# A minibinder against a bacterial DarT domain-containing protein

The surface covered by this binder combined a helix bearing both charged and oily side chains, a strand with backbone groups free to pair, and a rim of mostly polar loops. It belonged to a bacterial DarT domain-containing protein, of which the sequence here may be a single domain.

Target sequence: MLYHFSEESDIKRFVPRENPNREGFPPVVWAIDEEHQFTYFFPRNCPRIVVRATPDMNEEDRERFFGQSLATTIITIESRWYARVTDCTIYRYSFEEDLFELYDETAGYYISSHTIIPAAATPVNRLVDRLLEMGIELRVTPNLYPLRDAILRSSFQSFGIHRFNQAVKP

Starting minibinder, 86 residues: MRLTRAERRRLEDVVEAYFMYVLYLAYNMGPRPRGHIEPDFPEPVPEETLRELKALARRFARGEVDAEEAYREVLRILLEERRRAQ

A model of the two together, with the target as the first chain:
Amino acid sequence: MLYHFSEESDIKRFVPRENPNREGFPPVVWAIDEEHQFTYFFPRNCPRIVVRATPDMNEEDRERFFGQSLATTIITIESRWYARVTDCTIYRYSFEEDLFELYDETAGYYISSHTIIPAAATPVNRLVDRLLEMGIELRVTPNLYPLRDAILRSSFQSFGIHRFNQAVKP
Amino acid sequence: MRLTRAERRRLEDVVEAYFMYVLYLAYNMGPRPRGHIEPDFPEPVPEETLRELKALARRFARGEVDAEEAYREVLRILLEERRRAQ
């Protein structure tokens, strides 16, 4: 089962669309797998950085990105978004896998050139609680730039940077 | 100062988006993938600008420029884009 998240509650079908941020890319429907769906437990446009511990992670990266934390996944958002995240309800649309192909294994993204009729649509609320119940550490910081810069200066591999153009400029 | 607060913020958003796109190309679409970076443009990007950003990403991936140099090149590309739009 694959998923698509939207603040719209009433989508009956998903038509392939061009993504203006991915020039030259054909019209597709985007979906995310169950392992990675938690990266979308956020309102639209919420900038966030995801880091995930791996067994082969070196000690410098472990200290830098996890420190004394024992969490295997840390998500950092900006302070101005916290209330919006706690108050948000988003809708998870469920897709059968048969018309999709894997696009990005790291992020768990799948694509389809077909119009997709969702098998189900489910409201998802209590987003912070859901993240914490999954054992995910949620960090709230005034500004995401220091973390982005630290990642870019490191050899660390297991990260996601989402909607960064929405982050507060230092 | 010629720019309003809103105009300055818009330009800063564009500069950062272009820089993140260069990193996206170099790290996610290059021969040694690293992490996941979502490209996210606040406005449509001209075709010539995209060509220049792609060329810059190749130079960055080959080690011909470092991150600071790449950022300065993004600024130059944006300024040229604005000049062409006049």
């Amino acid at each position: 089962m694959l998923y698509h998240f939207s603040e719209e509650s009433d989508i009956k079908r998903f038509v392939p669309r061009e993504n203006p941020n991915r020039e030259g890319f054909p019209p597709v429907v985007w979906a995310i797998d169950e392992e990675h769906q938690f990266t979308y437990f956020f309102p639209r446009n919420c900038p966030r950085i995801v880091v995930r511990a791996t067994p082969d992670m070196n000690e410098e990266d472990r200290e830098r990105f996890f420190g004394q934390s024992l969490a295997t996944t840390i998500i950092t958002i900006e302070s101005r978004w916290y209330a919006r995240v706690t108050d948000c309800t988003i809708y998870r649309y469920s897709f059968e896998e048969d018309l999709f192909e894997l696009y990005d294994e790291t992020a768990g993204y799948y694509i389809s050139s077909h119009t997709i009729i969702p098998a189900a649509a489910t409201p998802v609320n209590r987003l912070v609680d859901r993240l914490l119940e999954m054992g995910i550490e949620l960090r709230v910081t005034p500004n995401l730039y220091p973390l982005r810069d630290a990642i870019l200066r490191s050899s660390f591999q297991s990260f996601g940077i989402h909607r960064f153009n929405q982050a507060v400029k230092p | 100062m010629r720019l309003t607060r809103a105009e300055r913020r818009r330009l800063e958003d564009v500069v950062e988006a272009y820089f993140m796109y260069v990193l996206y190309l170099a790290y996610n679409m290059g021969p040694r993938p690293r992490g996941h970076i979502e490209p996210d443009f606040p406005e449509p990007v001209p075709e010539e600008t995209l060509r220049e950003l792609k060329a810059l990403a190749r130079r960055f991936a080959r080690g011909e420029v470092d991150a600071e140099e790449a950022y300065r090149e993004v600024l130059r590309i944006l300024l040229e884009e604005r000049r062409r739009a006049q």

The binder's first helix lay against target Y145, R148 and L152. The long loop after it followed the target strand from F159 to H162, and the second helix met target E23. Every structure and every change in binding described here was computed, with nothing measured at the bench. In each round, a script made one or two swaps in the best design so far, called the template.

## The first helix and the long loop

Round 1 combined L23E with R34L, and predicted affinity was far lower. In the template, binder L23 in the first helix had rested against target L152. Binder R34, in the loop, had hydrogen-bonded to the backbone of target I151, S154 and F156, which a leucine side chain cannot do. The variant could not be placed reliably on the target, so its contacts were unknown. Either swap might have caused the loss, and neither was kept.

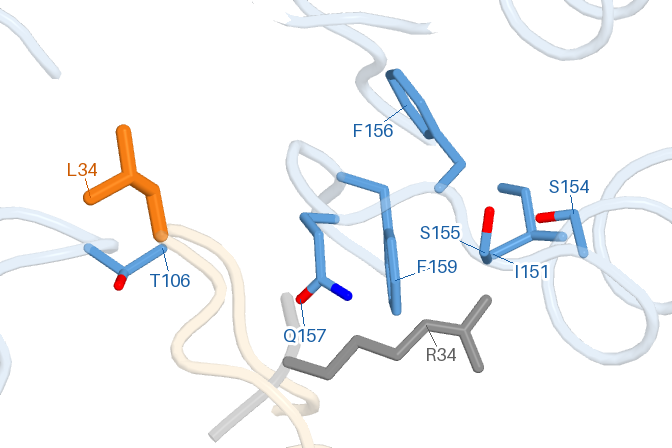
R34L, with the variant laid onto the template's pose, showing the old side chain in gray, the new one in orange, and target residues including I151, S154 and F156 in blue. These views use one predicted model apiece and draw its polar contacts as dashes; the description keeps to bonds found in a majority of the models.

Round 2 tried M20L in the first helix, which also sent predicted affinity far lower. Binder M20 had fitted among target R148, I161 and F164, and with leucine the binding mode became uncertain. Both side chains are hydrophobic, but methionine is unbranched and flexible, whereas leucine is shorter and forked. Shape probably mattered here as well as oiliness.

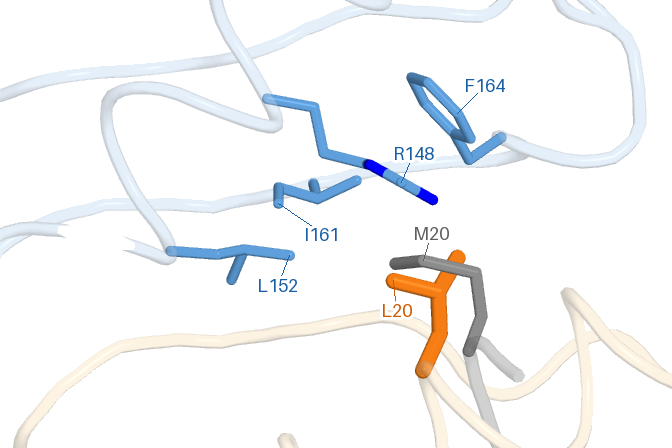
M20L beside target R148, L152, I161 and F164.

In round 3, L23E alone gave far lower predicted affinity. The swap put a carboxylate where binder L23 had met target L152, and no trustworthy complex emerged. Pulling a charge out of water to face a leucine is costly, which was the likely reason. This swap was enough to produce a loss like that of round 1, leaving the separate effect of R34L unknown.

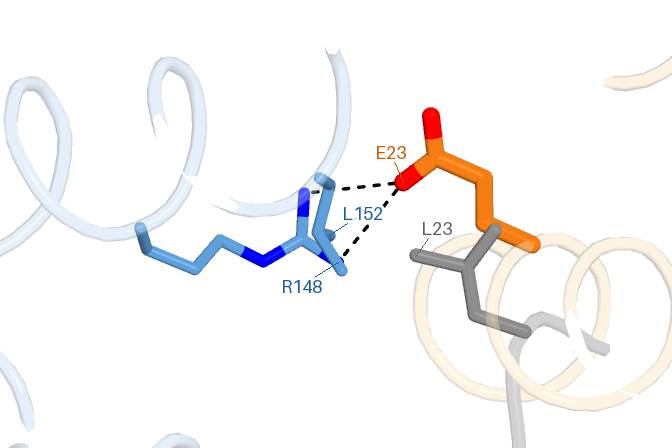
L23E with target R148 and L152.

Round 4 made D40H in the loop and left predicted affinity essentially unchanged. Binder D40 had formed a salt bridge with target R163 and leaned on target N165. Histidine gave up the bridge but stayed against N165 and hydrogen-bonded to it, while binder E38 picked up packing against target R163. The gains and losses appeared to cancel, and the starting design remained the template.

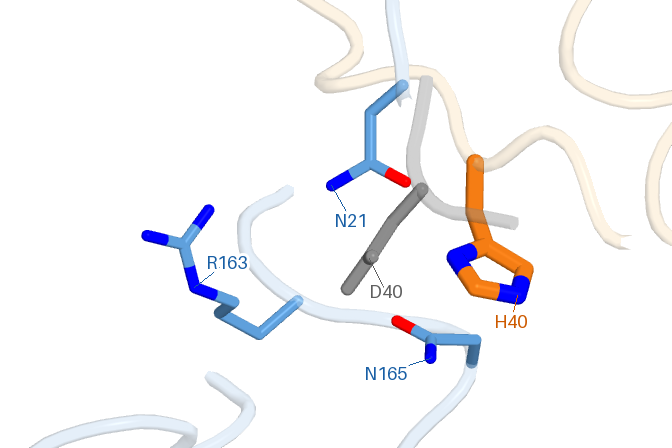
D40H near target N21, R163 and N165.

With E16R in round 5, predicted affinity dropped steeply. Binder E16, on the first helix, had hydrogen-bonded to target Y145 and formed a salt bridge with target R148. The variant's position on the target was unresolved, but reversing the charge would be expected to turn the attraction to R148 into repulsion. The glutamate stayed.

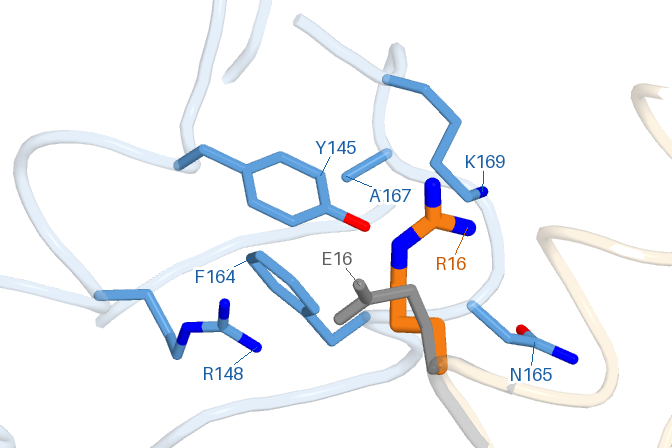
E16R laid onto the template's pose, with target Y145, R148 and K169 among the residues drawn.

Round 6 introduced D40Y, and predicted affinity was higher. In place of the aspartate's salt bridge to target R163, the tyrosine lay against target F164 as well as N165. Its ring is larger than histidine's and may have covered surface that neither earlier residue could reach. D40Y was carried forward in the new template.

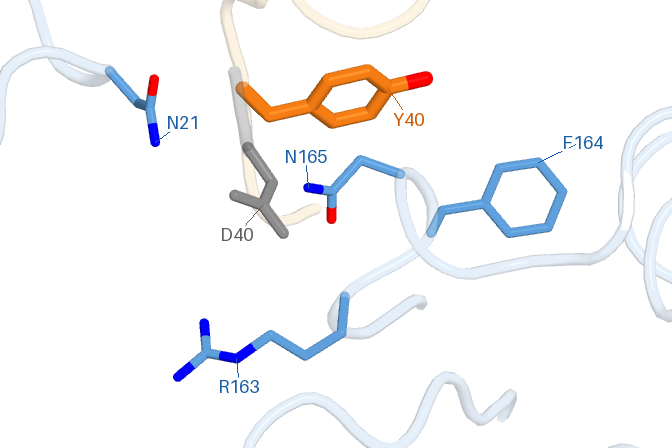
D40Y beside target N21, R163, F164 and N165.

Round 7 paired P39F with D66S, and predicted affinity stayed about level. Phenylalanine at binder position 39 packed against target R22 as proline had, and position 66, in another binder loop, had no lasting contact with either side chain. Elsewhere, binder F19 gained contact with target R148 while binder Y40 lost target F164. Those shifts may have offset each other, or may have counted for little. Neither swap was adopted.

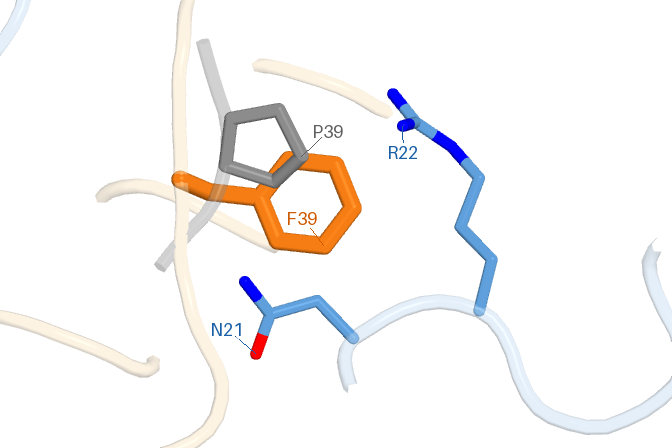
P39F next to target N21 and R22.

## Along the face of the first helix

Round 8 tested E16W, and predicted affinity came out far lower. The binder glutamate had lain against target Y145 and paired with target R148, whereas the tryptophan variant had no dependable placement. Arginine and tryptophan both removed the negative charge and added bulk, which suggested that a modestly sized acid suited this site.

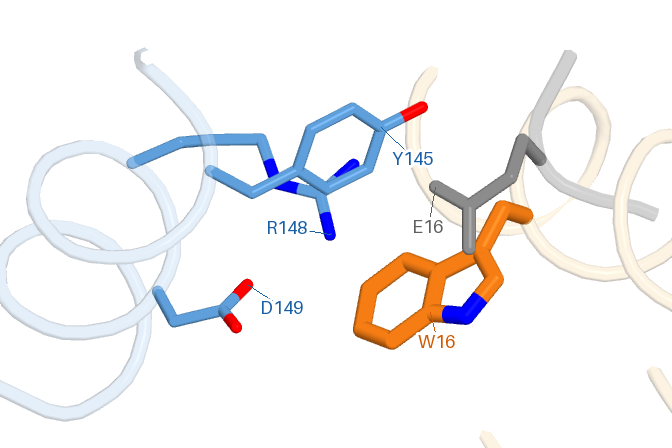
E16W with target Y145, R148 and D149.

D13S and L23K, made together in round 9, lowered predicted affinity sharply. Binder D13 had formed a salt bridge with target K169, and binder L23 had covered target L152. The new complex was too uncertain to read. Charges of both signs at position 23 had now accompanied large losses, consistent with a need for a nonpolar residue, although removing the D13 bridge could also have contributed.

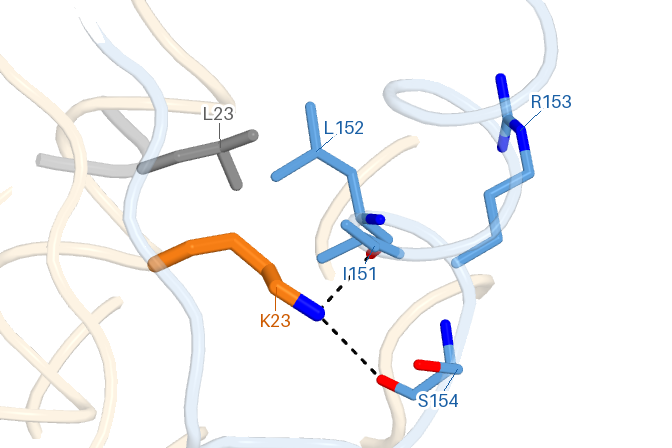
L23K near target I151, L152, R153 and S154.

Round 10 brought M20W and Y40H, with far lower predicted affinity. In the template, binder M20 had touched target R148 and F164, and binder Y40 had touched target F164 and N165, so both swaps altered the surroundings of one phenylalanine. No clear bound arrangement was found. Rounds 4 and 6 suggested that histidine would surrender the tyrosine's gain, and tryptophan may have crowded the site, but this pair could not separate the effects.

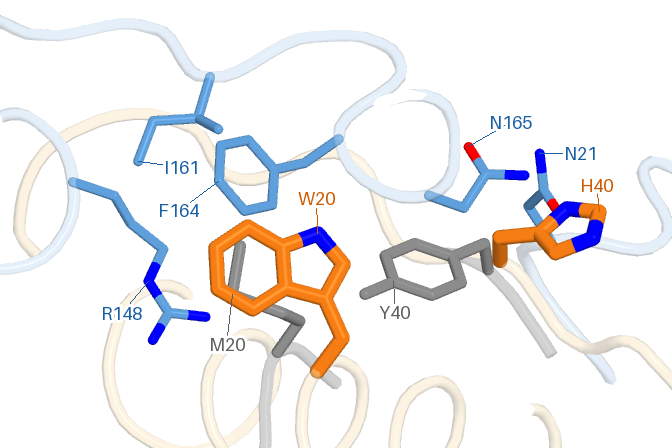
M20W and Y40H among target N21, R148, I161, F164 and N165.

After Y24W in round 11, predicted affinity was much lower. Binder Y24 had hydrogen-bonded to target R22 and Y103 while also resting against R22. Tryptophan kept the packing and lost the hydrogen bonds. An aromatic ring was apparently not enough: the tyrosine hydroxyl can both donate and accept, while tryptophan's ring NH only donates and points elsewhere. The template kept its tyrosine.

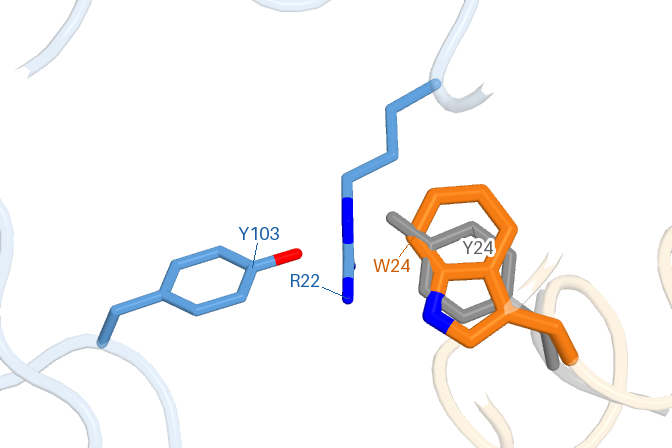
Y24W beside target R22 and Y103.

## The loop along the target strand

Round 12 made G35W, and predicted affinity was lower. Binder G35 had formed a backbone-to-backbone hydrogen bond with target Q157. Tryptophan lost that bond and instead touched the target's H36, T39, V50, R52, F159 and G160. Binder Y27 also gained contact with target L152, and binder E68 a salt bridge with target R153. The added contacts did not compensate, perhaps because glycine allowed a backbone shape that paired well with the target. The swap was dropped.

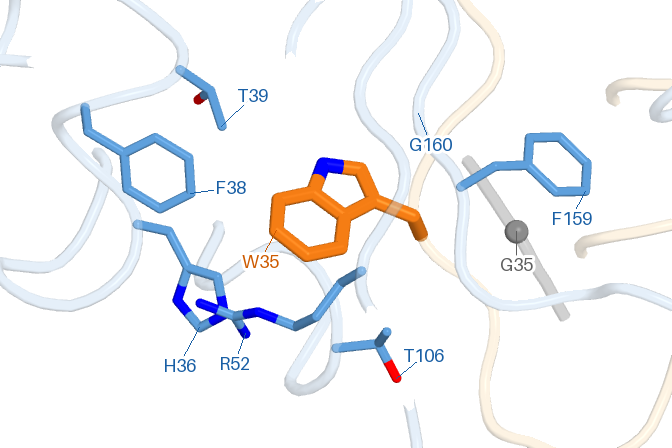
G35W among target residues including H36, T39, R52, F159 and G160.

Round 13 joined N28H to E38F, and predicted affinity fell a long way. Binder N28, in the first helix, had only grazed target D104. Binder E38 had been closely engaged, pairing its backbone with target I161, hydrogen-bonding to the target's own Y40 and forming a salt bridge with target R163. The variant could not be positioned with any certainty. Loss of the glutamate's polar network seemed the likelier cause, though neither swap was tested alone.

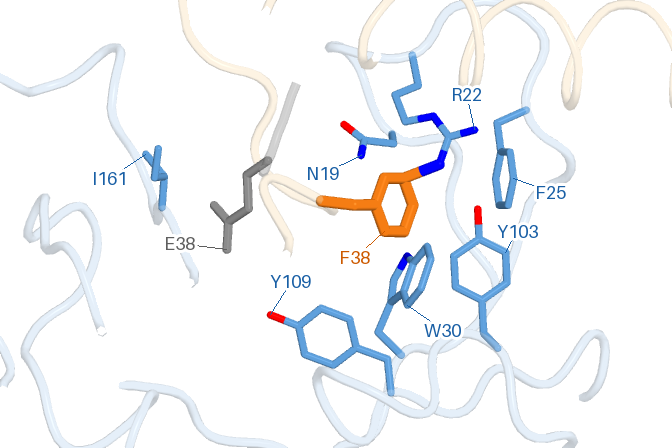
E38F with target residues including R22, W30, Y103, Y109 and I161.

R32Q, in round 14, made no appreciable difference to predicted affinity. Neither arginine nor glutamine at this binder loop position held a persistent contact with the target, so the charge probably had little to do with recognition. The template stayed as it was.

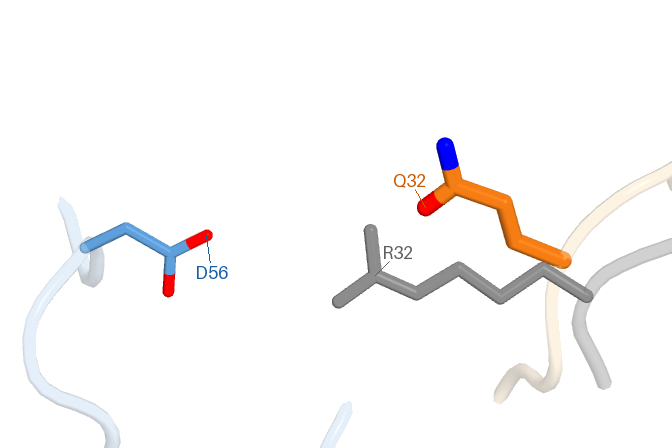
R32Q shown with target D56.

## Around target L152 and the neighboring loop

Round 15 placed A67L in the binder's third helix, and predicted affinity rose. Alanine had scarcely reached target L152, whereas the longer leucine packed against it. Binder L23 already lay on that residue, so the swap plausibly extended a hydrophobic cluster and shielded more of it from water. A67L joined D40Y in the template.

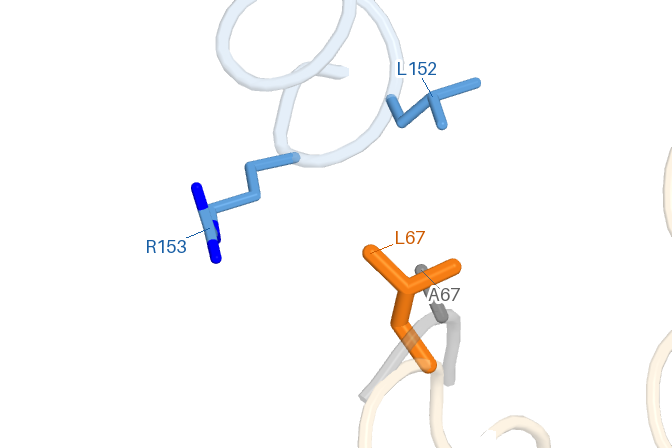
A67L beside target L152 and R153.

Round 16 tried M20W by itself, and predicted affinity was far lower. Binder M20 had contacted target R148 and I161. Tryptophan retained these and added target L152 and F164, but binder Y27 lost its packing against target F159, and binder F41 lost its backbone hydrogen bond to target N21. The bulky ring may have wedged other parts of the interface apart. Together with M20L, this pointed to a site suited to a slender, flexible side chain, and it showed that M20W could have been sufficient for the loss in round 10.

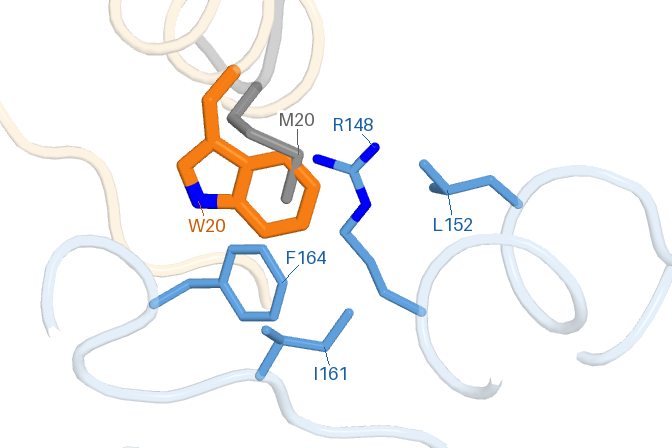
M20W among target R148, L152, I161 and F164.

In round 17, P33K and E47L together gave higher predicted affinity. Lysine at binder loop position 33 only brushed target Q157, as proline had, and position 47 in the second helix made no sustained contact before or after. Binder R34 gained a hydrogen bond to target S154, while binder Y27 lost contact with target F159 and binder H36 lost a hydrogen bond to target Y109. These contacts did not explain the gain, and neither swap could be credited alone. Both entered the template.

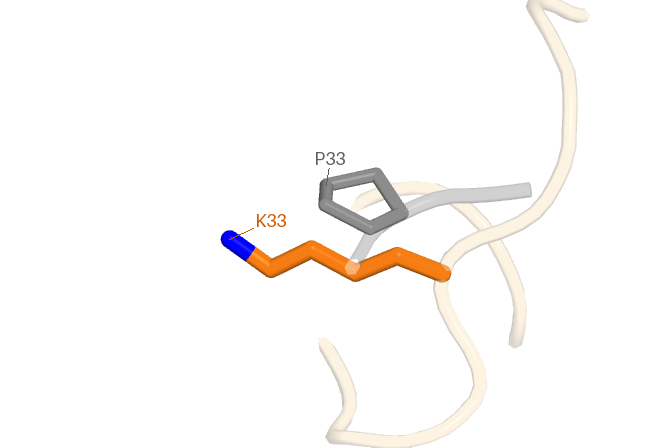
P33K, with no target residue near enough to be drawn.

Round 18 combined K33Y with I37G, leaving predicted affinity far lower. Binder K33 had been at the fringe of target Q157, while binder I37 had sat against target F159. The variant had no convincing bound position. Glycine would remove that hydrophobic contact and loosen the loop where it paired with the target strand, making I37G the stronger suspect, although the tyrosine could not be ruled out. Both swaps were discarded.

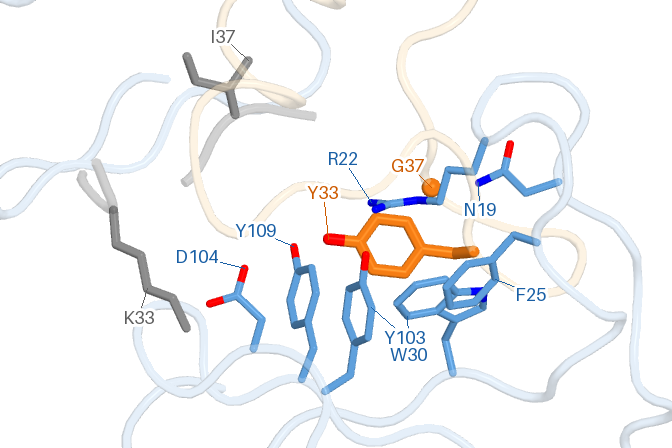
I37G and K33Y laid onto the template's pose, with target R22, Y103, D104 and Y109 among the residues drawn.

## The whole interface

The best design was the template from round 17, carrying P33K, D40Y, E47L and A67L. Its predicted affinity was far higher than that of the starting design, and its interface was modelled with confidence.

Final sequence: MRLTRAERRRLEDVVEAYFMYVLYLAYNMGPRKRGHIEPYFPEPVPLETLRELKALARRFARGEVDLEEAYREVLRILLEERRRAQ

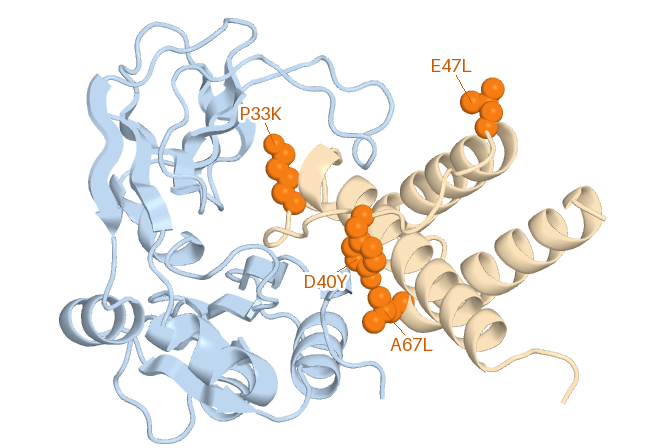
The whole final complex, with the target in pale blue, the binder in pale orange, and the side chains changed by P33K, D40Y, E47L and A67L as orange spheres.

On the binder's helices, the predictions favored an acid at position 16 facing target R148, a flexible methionine at 20 beside target I161, and a tyrosine at 24 able to hydrogen-bond to target R22 and Y103. Target L152 was best served by nonpolar partners, with leucines at binder positions 23 and 67.

In the binder's loop, they favored glycine at 35 and tyrosine at 40, the latter against target F164 and N165. The best design also kept R34 bonded to the target backbone, H36 and E38 paired with the target strand, and I37 against target F159. Support for these was less direct, because H36 was never swapped and the others changed only in pairs. Binder K33 and L47 were favored together for unclear reasons, while positions 32, 39 and 66 tolerated the swaps tried.

The changes to avoid, by these predictions, were a charge at binder position 23, loss of the acid at 16, branching or bulk at 20, and a large ring that displaced hydrogen bonds at 24 or 35. The clearest predicted gains came from adding packing at positions 40 and 67 while leaving the first helix and the strand pairing intact.